Researcher: The target is triacylglycerol lipase from Panagrolaimus: MQIKIRRLIEAVYNYTDSKVDIIAHSLGAAVSRKAILGGKCVDTNETIGDPLTFMIDTFISLAGVAYGAESCPIFLESCNEKNGFNCKSGFIHDINAPNYRYEGDYSYYIYSNDDLIIGKNCCGHFCPELKNATDKSEHNDQNHLTIVSKTIEIQYTMLTEHFVIKDEQKDPK

The starting nanobody, numbered sequentially like the target, is: QVQLQESGGGLVQAGGSLRLSCAASGSILRIGTTTWYRQAPGKQREWVATMLYDGNIQYASSVEGRFTLSRDNAKNTVYLQMNSLKPEDTAVYYCNLSRFKIRYWGQGTQVTVSS

The two are predicted to dock like this:
């Protein structure tokens, strides 16, 4: 999966001669972060490649698995502690090991406090928190899926203006 | 309009050192991402190193430990210090600056490493 994502990033970057924007939902956020980071596969130690950070303008983690999912969500196929999305896994540790923003020039995370799939506490970390992010967008009353459609304008402004719209600037009721 | 000028290339023996400079017009280097590429004759352009937005640095595995990026904001210049040079480092080195989605290129500086 990471290799295919890397090839797509490289193809878009080279074809457009422009940095790439990425919006990644749920577990796609974790897989995409590893694709950008590169290095070696956690379980096989096979080489993935050098970092692709220089190709990325804006990375958005949309209801993303950053530090894991609090309880192994029923839509995930694996919660193992090696290459799974459990907060204790080697994979989750690997993508959070760098102490700097590697996902692109700008990085954001969008989450809902009422997202029961991702949860809040992942081994003492906030599950959806993207380490060293540029900024964040916090919401309530959205689930793991509705957050996607509800935040389209916020996503757009992150990509085009590198700015986070605050709650009072959202669409009126 | 931003212009980039690379300098510091030349001929050096294997094991030697060179320092490349990338000077920009205006004060744009501190607010963008600066990337060095190189291209040997008949080969594809190769990523060498990037100074990220926040000042963190990434190197290609082929040069890590030998090359060092630095920035002098007062001179609006990024430097690539190349130590322990090898014949395979022979290439034209290009500086690239990107701010948002706009990329600016220099003309390149030749580095030749003799054995």
């Amino acid at each position: 999966m990471q290799i295919k994502i890397r090839r797509l990033i490289e193809a878009v970057y080279n074809y457009t001669d422009s940095k790439v924007d990425i919006i990644a939902h749920s577990l796609g956020a974790a897989v995409s972060r590893k694709a950008i980071l590169g290095g070696k596969c956690v379980d096989t130690n096979e080489t993935i490649g050098d970092p692709l950070t220089f190709m990325i303008d804006t990375f958005i983690s949309l209801a993303g698995v950053a530090y894991g999912a609090e309880s192994c969500p029923i839509f995930l196929e694996s919660c193992n502690e090696k290459n799974g999305f459990n907060c204790k896994s080697g994979f989750i540790h690997d993508i959070n090991a760098p102490n700097y923003r590697y996902e692109g020039d700008y990085s954001y995370y969008i989450y809902s406090n009422d997202d029961l799939i991702i949860g809040k506490n992942c081994c003492g970390h906030f599950c959806p928190e993207l380490k060293n992010a540029t900024d964040k967008s916090e919401h309530n009353d959205q689930n793991h899926l509705t957050i996607v459609s509800k935040t389209i304008e916020i996503q757009y402004t992150m990509l085009t203006e590198h700015f986070v719209i605050k709650d009072e600037q959202k669409d009126p009721k | 309009q931003v212009q980039l000028q690379e300098s510091g290339g030349g001929l050096v023996q294997a094991g030697g050192s060179l320092r490349l400079s990338c000077a920009a017009s205006g004060s744009i280097l501190r607010i963008g991402t600066t990337t060095w590429y190189r291209q040997a004759p008949g080969k594809q352009r190769e990523w060498v190193a990037t100074m990220l937005y926040d000042g963190n640095i990434q190197y290609a595995s082929s040069v890590e430990g030998r090359f060092t990026l630095s920035r002098d904001n007062a001179k609006n210049t990024v430097y690539l210090q190349m130590n322990s040079l090898k014949p395979e480092d022979t290439a034209v080195y290009y500086c690239n600056l990107s701010r948002f989605k706009i990329r600016y290129w220099g003309q390149g500086t030749q580095v030749t490493v003799s054995s």

Modeller: All structures and binding effects here are model predictions, so experiments could show something different.

Researcher: What does Tyr53→Trp/Asp54→Trp do in the binder's CDR2? Tyr53 packs against the target's Asp105 and Tyr106 and hydrogen-bonds to the latter, while Asp54 only grazes its Tyr100 and Arg101.

Modeller: The candidate ranks far lower. Trp53 keeps the packing without the hydrogen bond, and Trp54 lies against the target's Arg101, Gly104 and Asp105. Two large rings may crowd this polar loop.

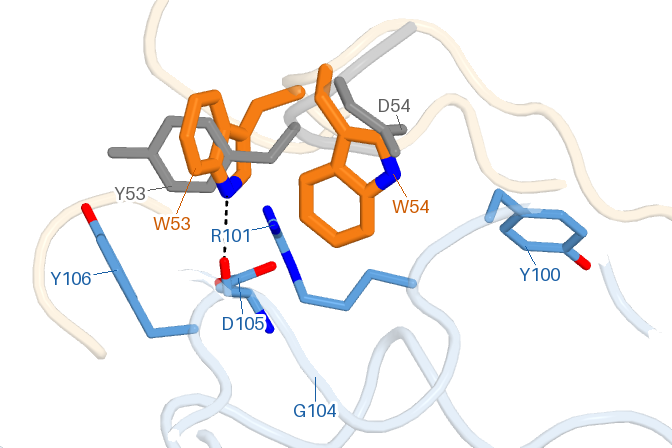
Tyr53→Trp/Asp54→Trp near the target's Arg101, Asp105 and Tyr106, with old side chains gray, new ones orange and target residues blue. In every panel, a dashed line is a polar contact in that particular model; some don't hold up in repeat predictions, and the text doesn't count them.

Researcher: And Asn56→Arg/Lys101→Ile? Asn56, in CDR2, rests on the target's Tyr100. Lys101, in CDR3, forms salt bridges with the target's Asp21 and Asp57.

Modeller: Predicted affinity decreases sharply, and no reliable binding arrangement emerges. Isoleucine cannot pair with those acids, a plausible cost, though Arg56 may contribute.

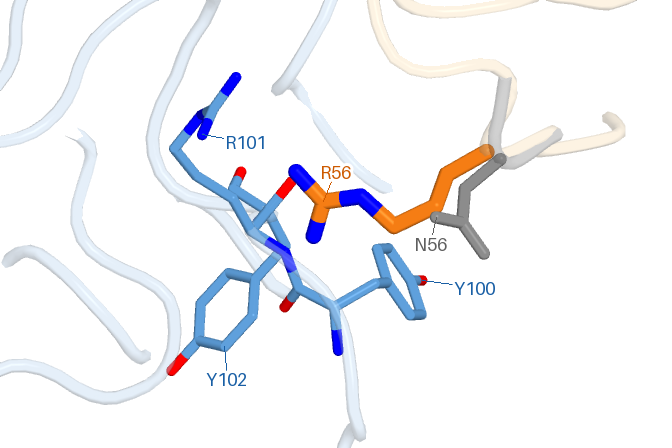
Asn56→Arg overlaid on the earlier pose, near the target's Tyr100, Arg101 and Tyr102.

Researcher: What about Phe100→Ser/Arg103→Asp in CDR3? Phe100 packs against the target's His162, and Arg103 hydrogen-bonds to its Tyr13 and forms a salt bridge with its Asp17.

Modeller: This ranks higher and becomes the current lead. Ser100 hydrogen-bonds to the target's Tyr106. Asp103 has no lasting contact, but the binder's framework Arg45 takes over the salt bridge to Asp17, which may make Arg103 dispensable. Neither replacement can be credited alone.

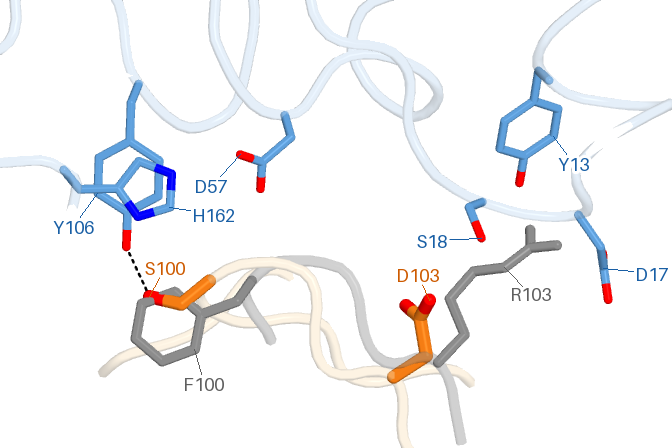
Phe100→Ser/Arg103→Asp with the target's Tyr13, Asp17, Tyr106 and His162.

Researcher: How does Thr33→Phe/Asn56→Arg compare? Thr33, in CDR1, hydrogen-bonds to the target's Asp105, and Asn56 still rests on its Tyr100.

Modeller: It ranks lower. Phe33 packs against the target's Thr53, Phe54, Gly104 and Asp105, and Arg56 stays on Tyr100. However, the binder's Lys101 loses its bridge to Asp21, and its Arg99 approaches the target's like-charged Arg101. The added bulk may displace CDR3.

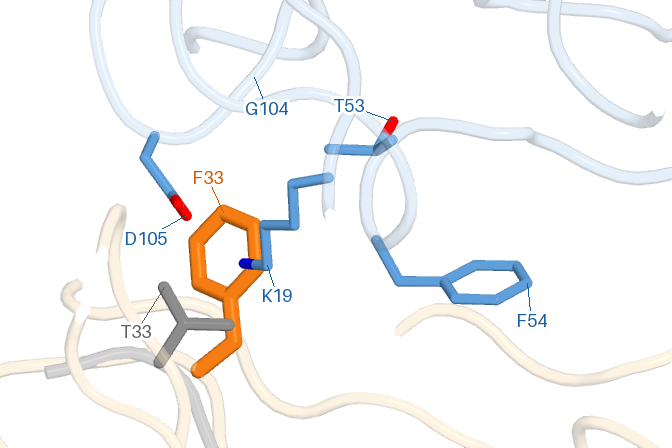
Thr33→Phe among the target's Thr53, Phe54 and Asp105.

Researcher: Take Leu52→Tyr/Asn56→His, where both original CDR2 residues lean on the target's Tyr100.

Modeller: Predicted affinity decreases. His56 keeps that contact, while Tyr52 packs against the target's Thr53 and hydrogen-bonds to its Phe54 backbone. The binder's Trp47 and Tyr53 each lose a packing contact, so accommodating the rings may shift their neighbours.

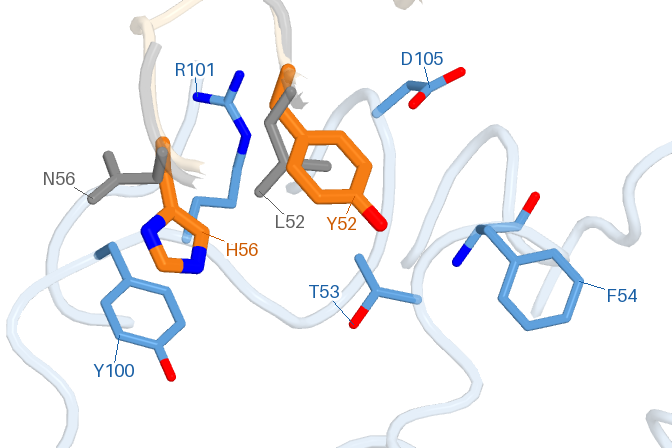
Leu52→Tyr/Asn56→His near the target's Thr53, Phe54 and Tyr100.

Researcher: What happens with Thr35→Ser/Gln58→Lys? Thr35, in CDR1, just brushes the target's Phe54. Gln58, in CDR2, packs against its Pro51 and hydrogen-bonds to its Thr53.

Modeller: The candidate ranks far lower, with no dependable placement on the target. A charged lysine may suit that uncharged spot less well than glutamine, though serine's missing methyl group could also matter.

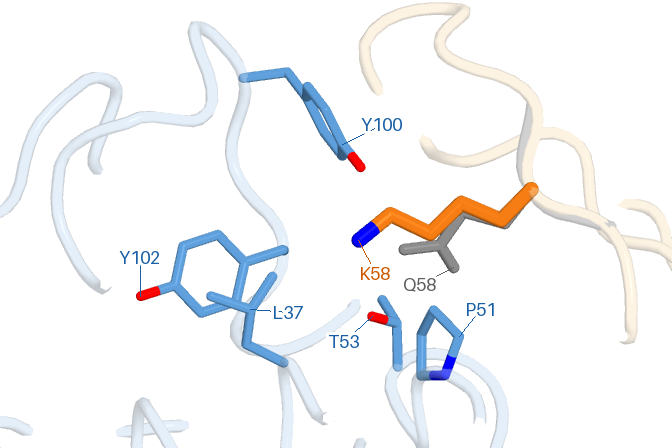
Gln58→Lys overlaid on the earlier pose, near the target's Pro51 and Thr53.

Researcher: And Gly32→Ala/Tyr53→Phe? Gly32, in CDR1, has no consistent partner. Tyr53 now packs against the target's Arg101 and Asp105 and hydrogen-bonds to the former.

Modeller: Predicted affinity increases, making this the current lead. Phe53 lies against the target's Asp105 and Tyr106, and the binder's Asp54 gains a salt bridge to Arg101. Removing the hydroxyl may free that arginine for a charged partner. Ala32 also makes no stable contact, but could stiffen its loop.

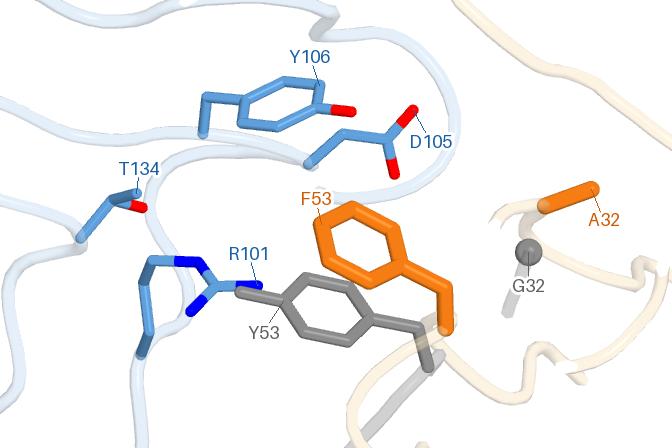
Gly32→Ala/Tyr53→Phe with the target's Arg101, Asp105 and Tyr106.

Researcher: How about Thr35→Val/Arg99→Ile? Thr35 skims the target's Phe54, and Arg99, in CDR3, hardly reaches its Tyr106.

Modeller: That ranks lower. Val35 packs against Phe54, Ile99 finds no regular partner, and the binder's Lys101 stops packing against the target's Lys19. Other contacts appear, so the interface does not clearly explain the drop.

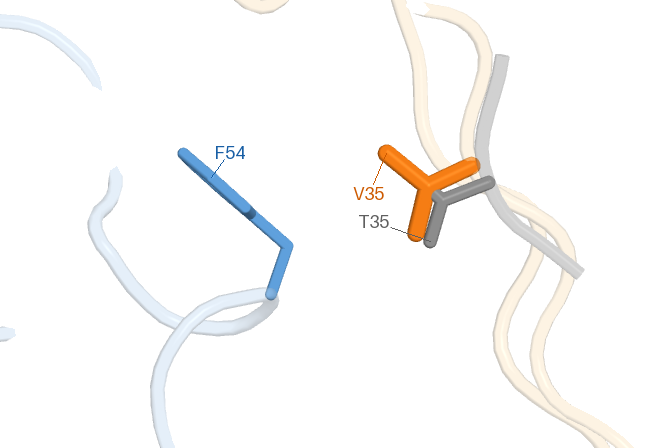
Thr35→Val beside the target's Phe54.

Researcher: What does Thr50→Gly/Lys101→Gly give? Thr50, in CDR2, packs against the target's Phe54. Lys101 lies along its Lys19 and Asp57 and pairs with its Asp21.

Modeller: A decrease in predicted affinity. The glycines scarcely reach Phe54 and Asp57, respectively. Other binder residues close in on Phe54, but probably cannot make up for the lost side chains and salt bridge.

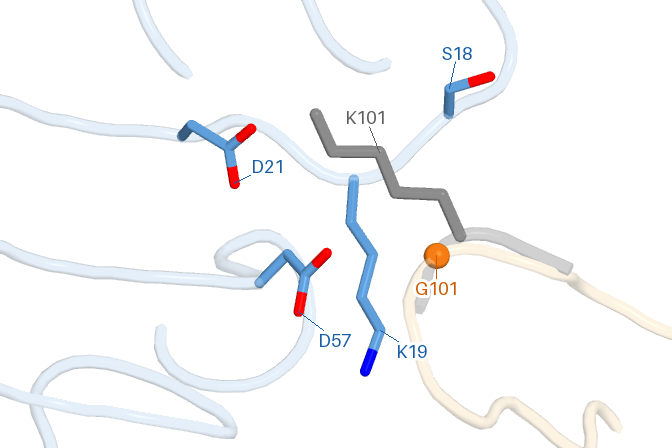
Lys101→Gly near the target's Lys19, Asp21 and Asp57.

Researcher: And Thr50→Met/Lys101→Tyr, replacing those same contacts to the target's Phe54 and acidic patch?

Modeller: This ranks far lower, and the complex has no trustworthy geometry. Tyrosine removes the positive charge, as glycine does, and adds bulk that may fit poorly. Methionine's share is unclear.

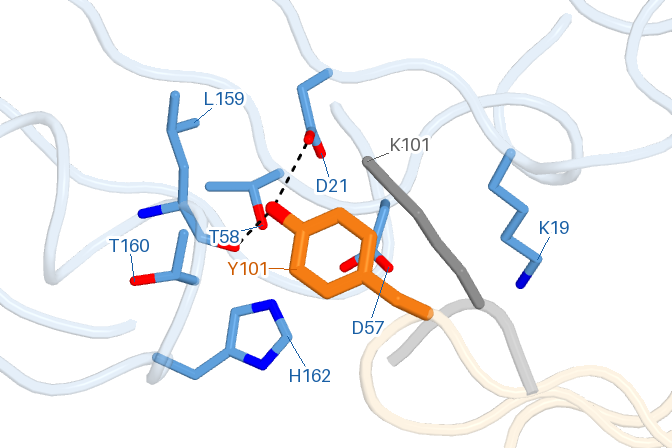
Lys101→Tyr near the target's Asp21, Asp57 and His162.

Researcher: Consider Asp54→Leu/Ser100→Thr. Asp54 pairs with the target's Arg101, and Ser100 now hydrogen-bonds to its His162.

Modeller: Predicted affinity decreases steeply, without a convincing docked structure. Leucine cannot form the salt bridge, and threonine's branch may hinder the hydroxyl's positioning.

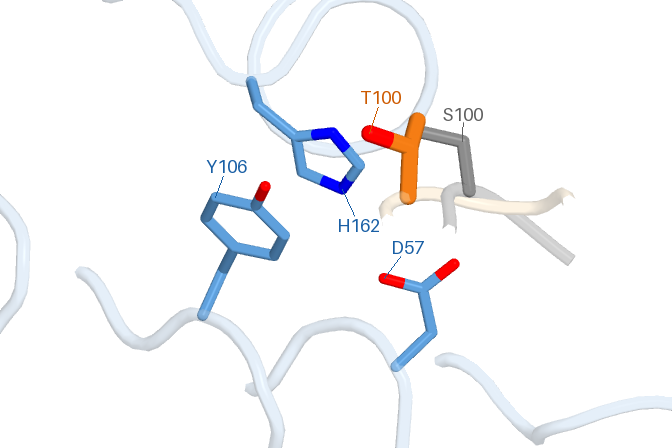
Ser100→Thr near the target's Asp57, Tyr106 and His162.

Researcher: What about Thr33→Ser/Ser100→Leu? The old residues hydrogen-bond to the target's Asp105 and His162, respectively.

Modeller: The candidate falls far lower in the ranking. Ser33 bonds to the target's Lys19 instead, Leu100 merely packs against His162, and the binder's Lys101 loses its packing on Lys19. Giving up a polar contact at position 100 is one likely cost.

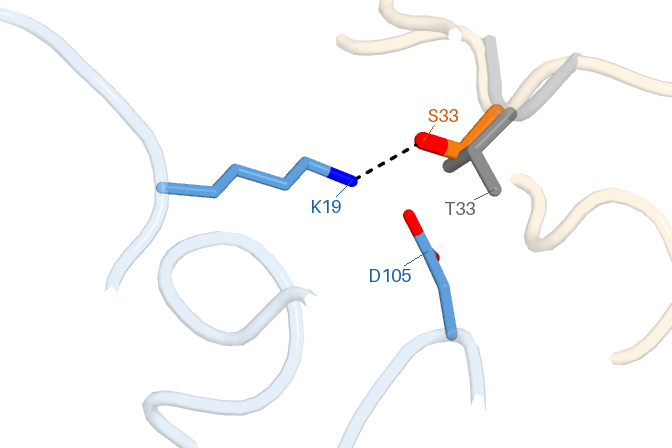
Thr33→Ser between the target's Lys19 and Asp105.

Researcher: How does Thr50→Phe/Leu52→Asn fare? Thr50 packs against the target's Phe54, and Leu52 now against its Thr53.

Modeller: It ranks higher and is carried forward as the current lead. Phe50 covers both Thr53 and Phe54, while Asn52 only grazes the target's Arg101. The binder's Thr35 now packs against Phe54, and Thr33 switches its hydrogen bond from Asp105 to Lys19. An aromatic ring plausibly suits this hydrophobic patch, with the smaller neighbour perhaps making room.

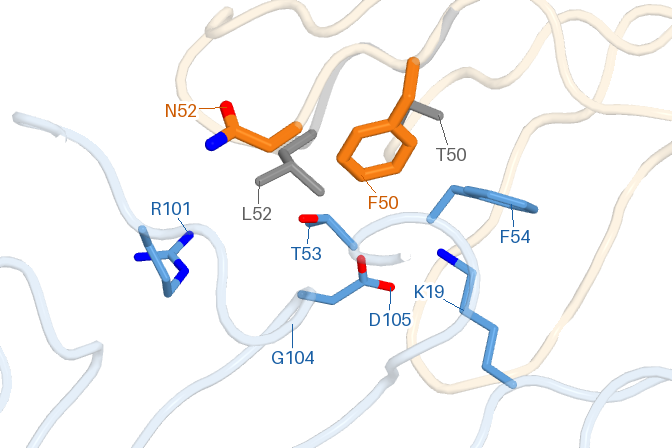
Thr50→Phe/Leu52→Asn with the target's Thr53, Phe54 and Arg101.

Researcher: And Asn56→Trp/Lys101→Glu? Asn56 touches the target's Tyr100, while Lys101 pairs with its Asp21 and makes packing and backbone contacts with its Asp57.

Modeller: Predicted affinity decreases greatly. Trp56 stays on Tyr100, but Glu101 holds no contact, and the binder's Ser100 loses its bond to His162. The two aspartates probably repel the glutamate.

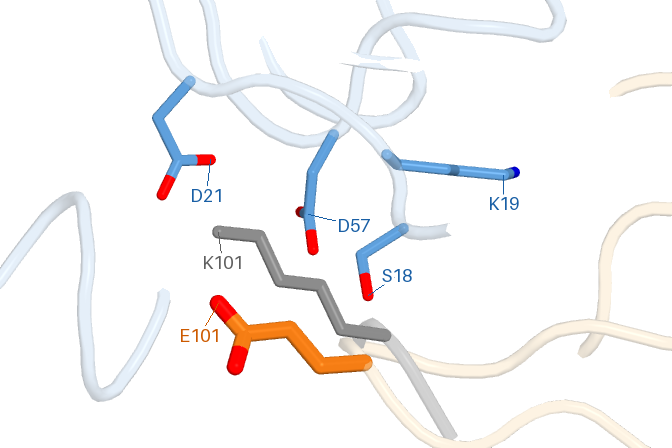
Lys101→Glu near the target's Lys19, Asp21 and Asp57.

Researcher: What of Thr33→Ser/Asp54→Leu? Thr33 hydrogen-bonds to the target's Lys19 and packs against its Asp105, and Asp54 pairs with its Arg101.

Modeller: It ranks lower. Ser33 hydrogen-bonds to both Lys19 and Asp105, but Leu54 hardly meets Arg101, suggesting the lost salt bridge matters. Each replacement accompanies a larger drop when paired with a Ser100 replacement, which hints that Ser100 is sensitive, although the leads differ.

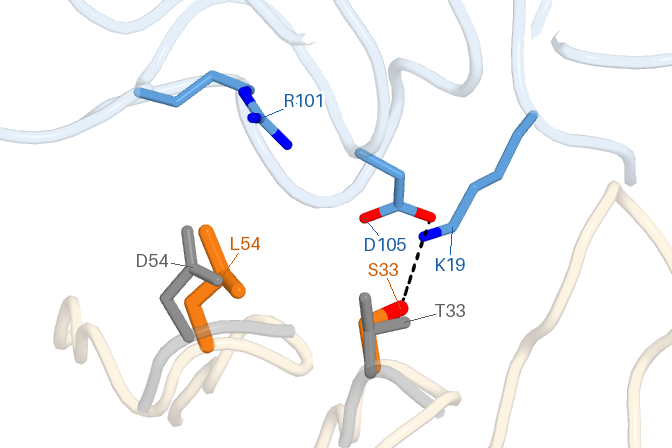
Thr33→Ser/Asp54→Leu with the target's Lys19, Arg101 and Asp105.

Researcher: Take Phe53→Pro/Ser98→Phe. Phe53 lies against the target's Asp105 and Tyr106, and Ser98, in CDR3, is only just in reach of its Lys19.

Modeller: That ranks far lower and yields no credible binding mode. Proline removes the aromatic ring and may bend CDR2, while Phe98 could crowd the charged surface around Lys19.

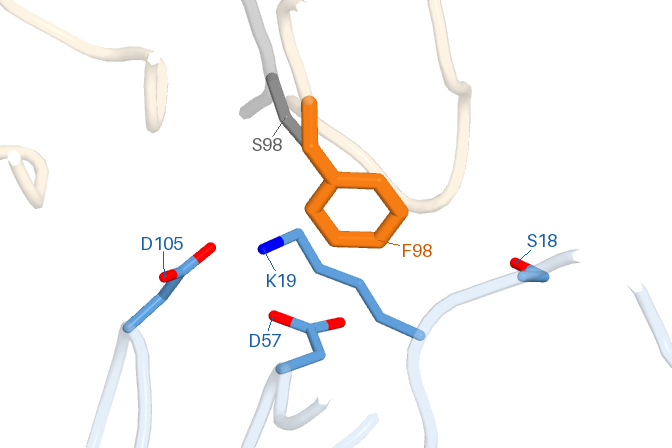
Ser98→Phe near the target's Lys19, Asp57 and Asp105.

Researcher: And Asn56→Phe/Arg99→Gly? Asn56 rests on the target's Tyr100, while Arg99 only brushes its Tyr106.

Modeller: Predicted affinity decreases sharply, and the binder's placement becomes uncertain. The old contacts explain little. Glycine might loosen CDR3, or the ring at position 56 might fit badly.

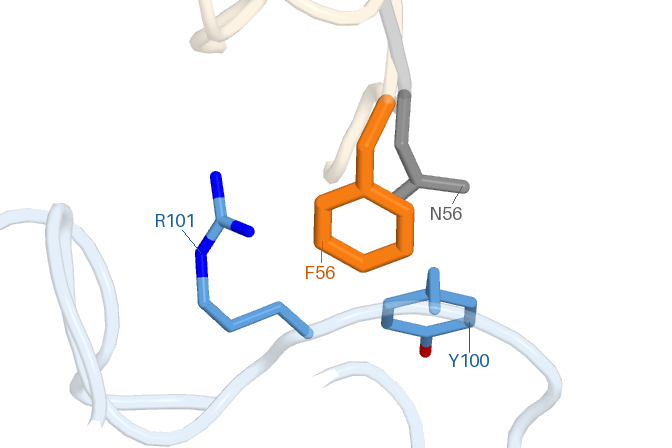
Asn56→Phe overlaid on the earlier pose, near the target's Tyr100 and Arg101.

Researcher: What does Phe53→Arg/Lys101→Tyr do? Phe53 packs against the target's Asp105 and Tyr106, and Lys101 engages its Asp21 and Asp57.

Modeller: The candidate ranks far lower. Arg53 forms a salt bridge with Asp105 and still packs against Tyr106, but sits near the target's positive Arg101. Tyr101 only skims the target's Thr160. Repulsion and the abandoned acidic patch probably outweigh the new bridge.

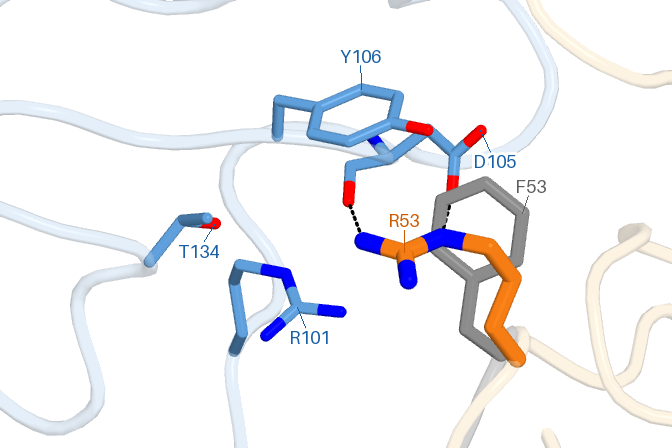
Phe53→Arg near the target's Arg101, Asp105 and Tyr106.

Researcher: Which design is best overall?

Modeller: The one carrying Gly32→Ala/Thr50→Phe/Leu52→Asn/Tyr53→Phe/Phe100→Ser/Arg103→Asp. It ranks far higher than the start, with a confidently predicted interface.

Its sequence is: QVQLQESGGGLVQAGGSLRLSCAASGSILRIATTTWYRQAPGKQREWVAFMNFDGNIQYASSVEGRFTLSRDNAKNTVYLQMNSLKPEDTAVYYCNLSRSKIDYWGQGTQVTVSS

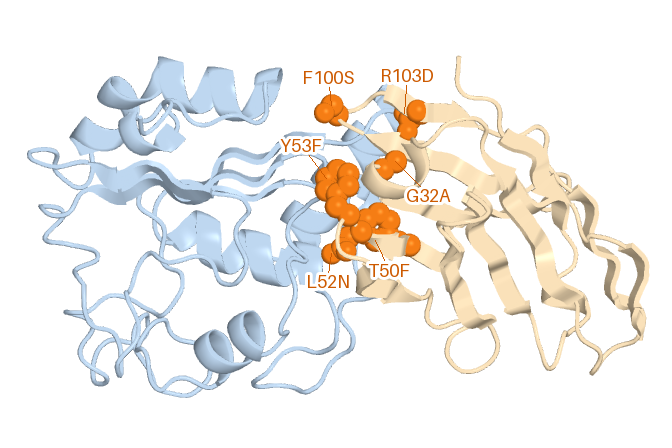
The final complex, with the target pale blue, the binder pale orange and side chains that differ from the start as orange spheres.

Researcher: So what does this target want from a binder?

Modeller: The predictions favor hydrophobic packing around the target's Phe54, supplied by the binder's Phe50, Trp47, Tyr37 and Thr35, with Gln58 holding the nearby Pro51 and Thr53. They also favor a phenylalanine at binder position 53 against the target's Asp105 and Tyr106.

Around that packing, they favor matched charges: the binder's Lys101 at the target's Asp21 and Asp57, its Asp54 at Arg101, and its Arg45 at Asp17. Small hydroxyl side chains suit binder positions 33 and 100, with Thr33 bonding to the target's Lys19 and Ser100 to its Tyr106 and His162. The framework adds hydrogen bonds from Tyr37 to the target's Tyr13 and from Ser61 to its Asp50.

The predictions disfavor removing the charge at binder position 101 or 54, enlarging Ser100 or Asn56, and placing rings at 33, 52 or 98. Because every replacement comes paired with another, these preferences are inferences, best supported where a pattern repeats, as it does for Lys101.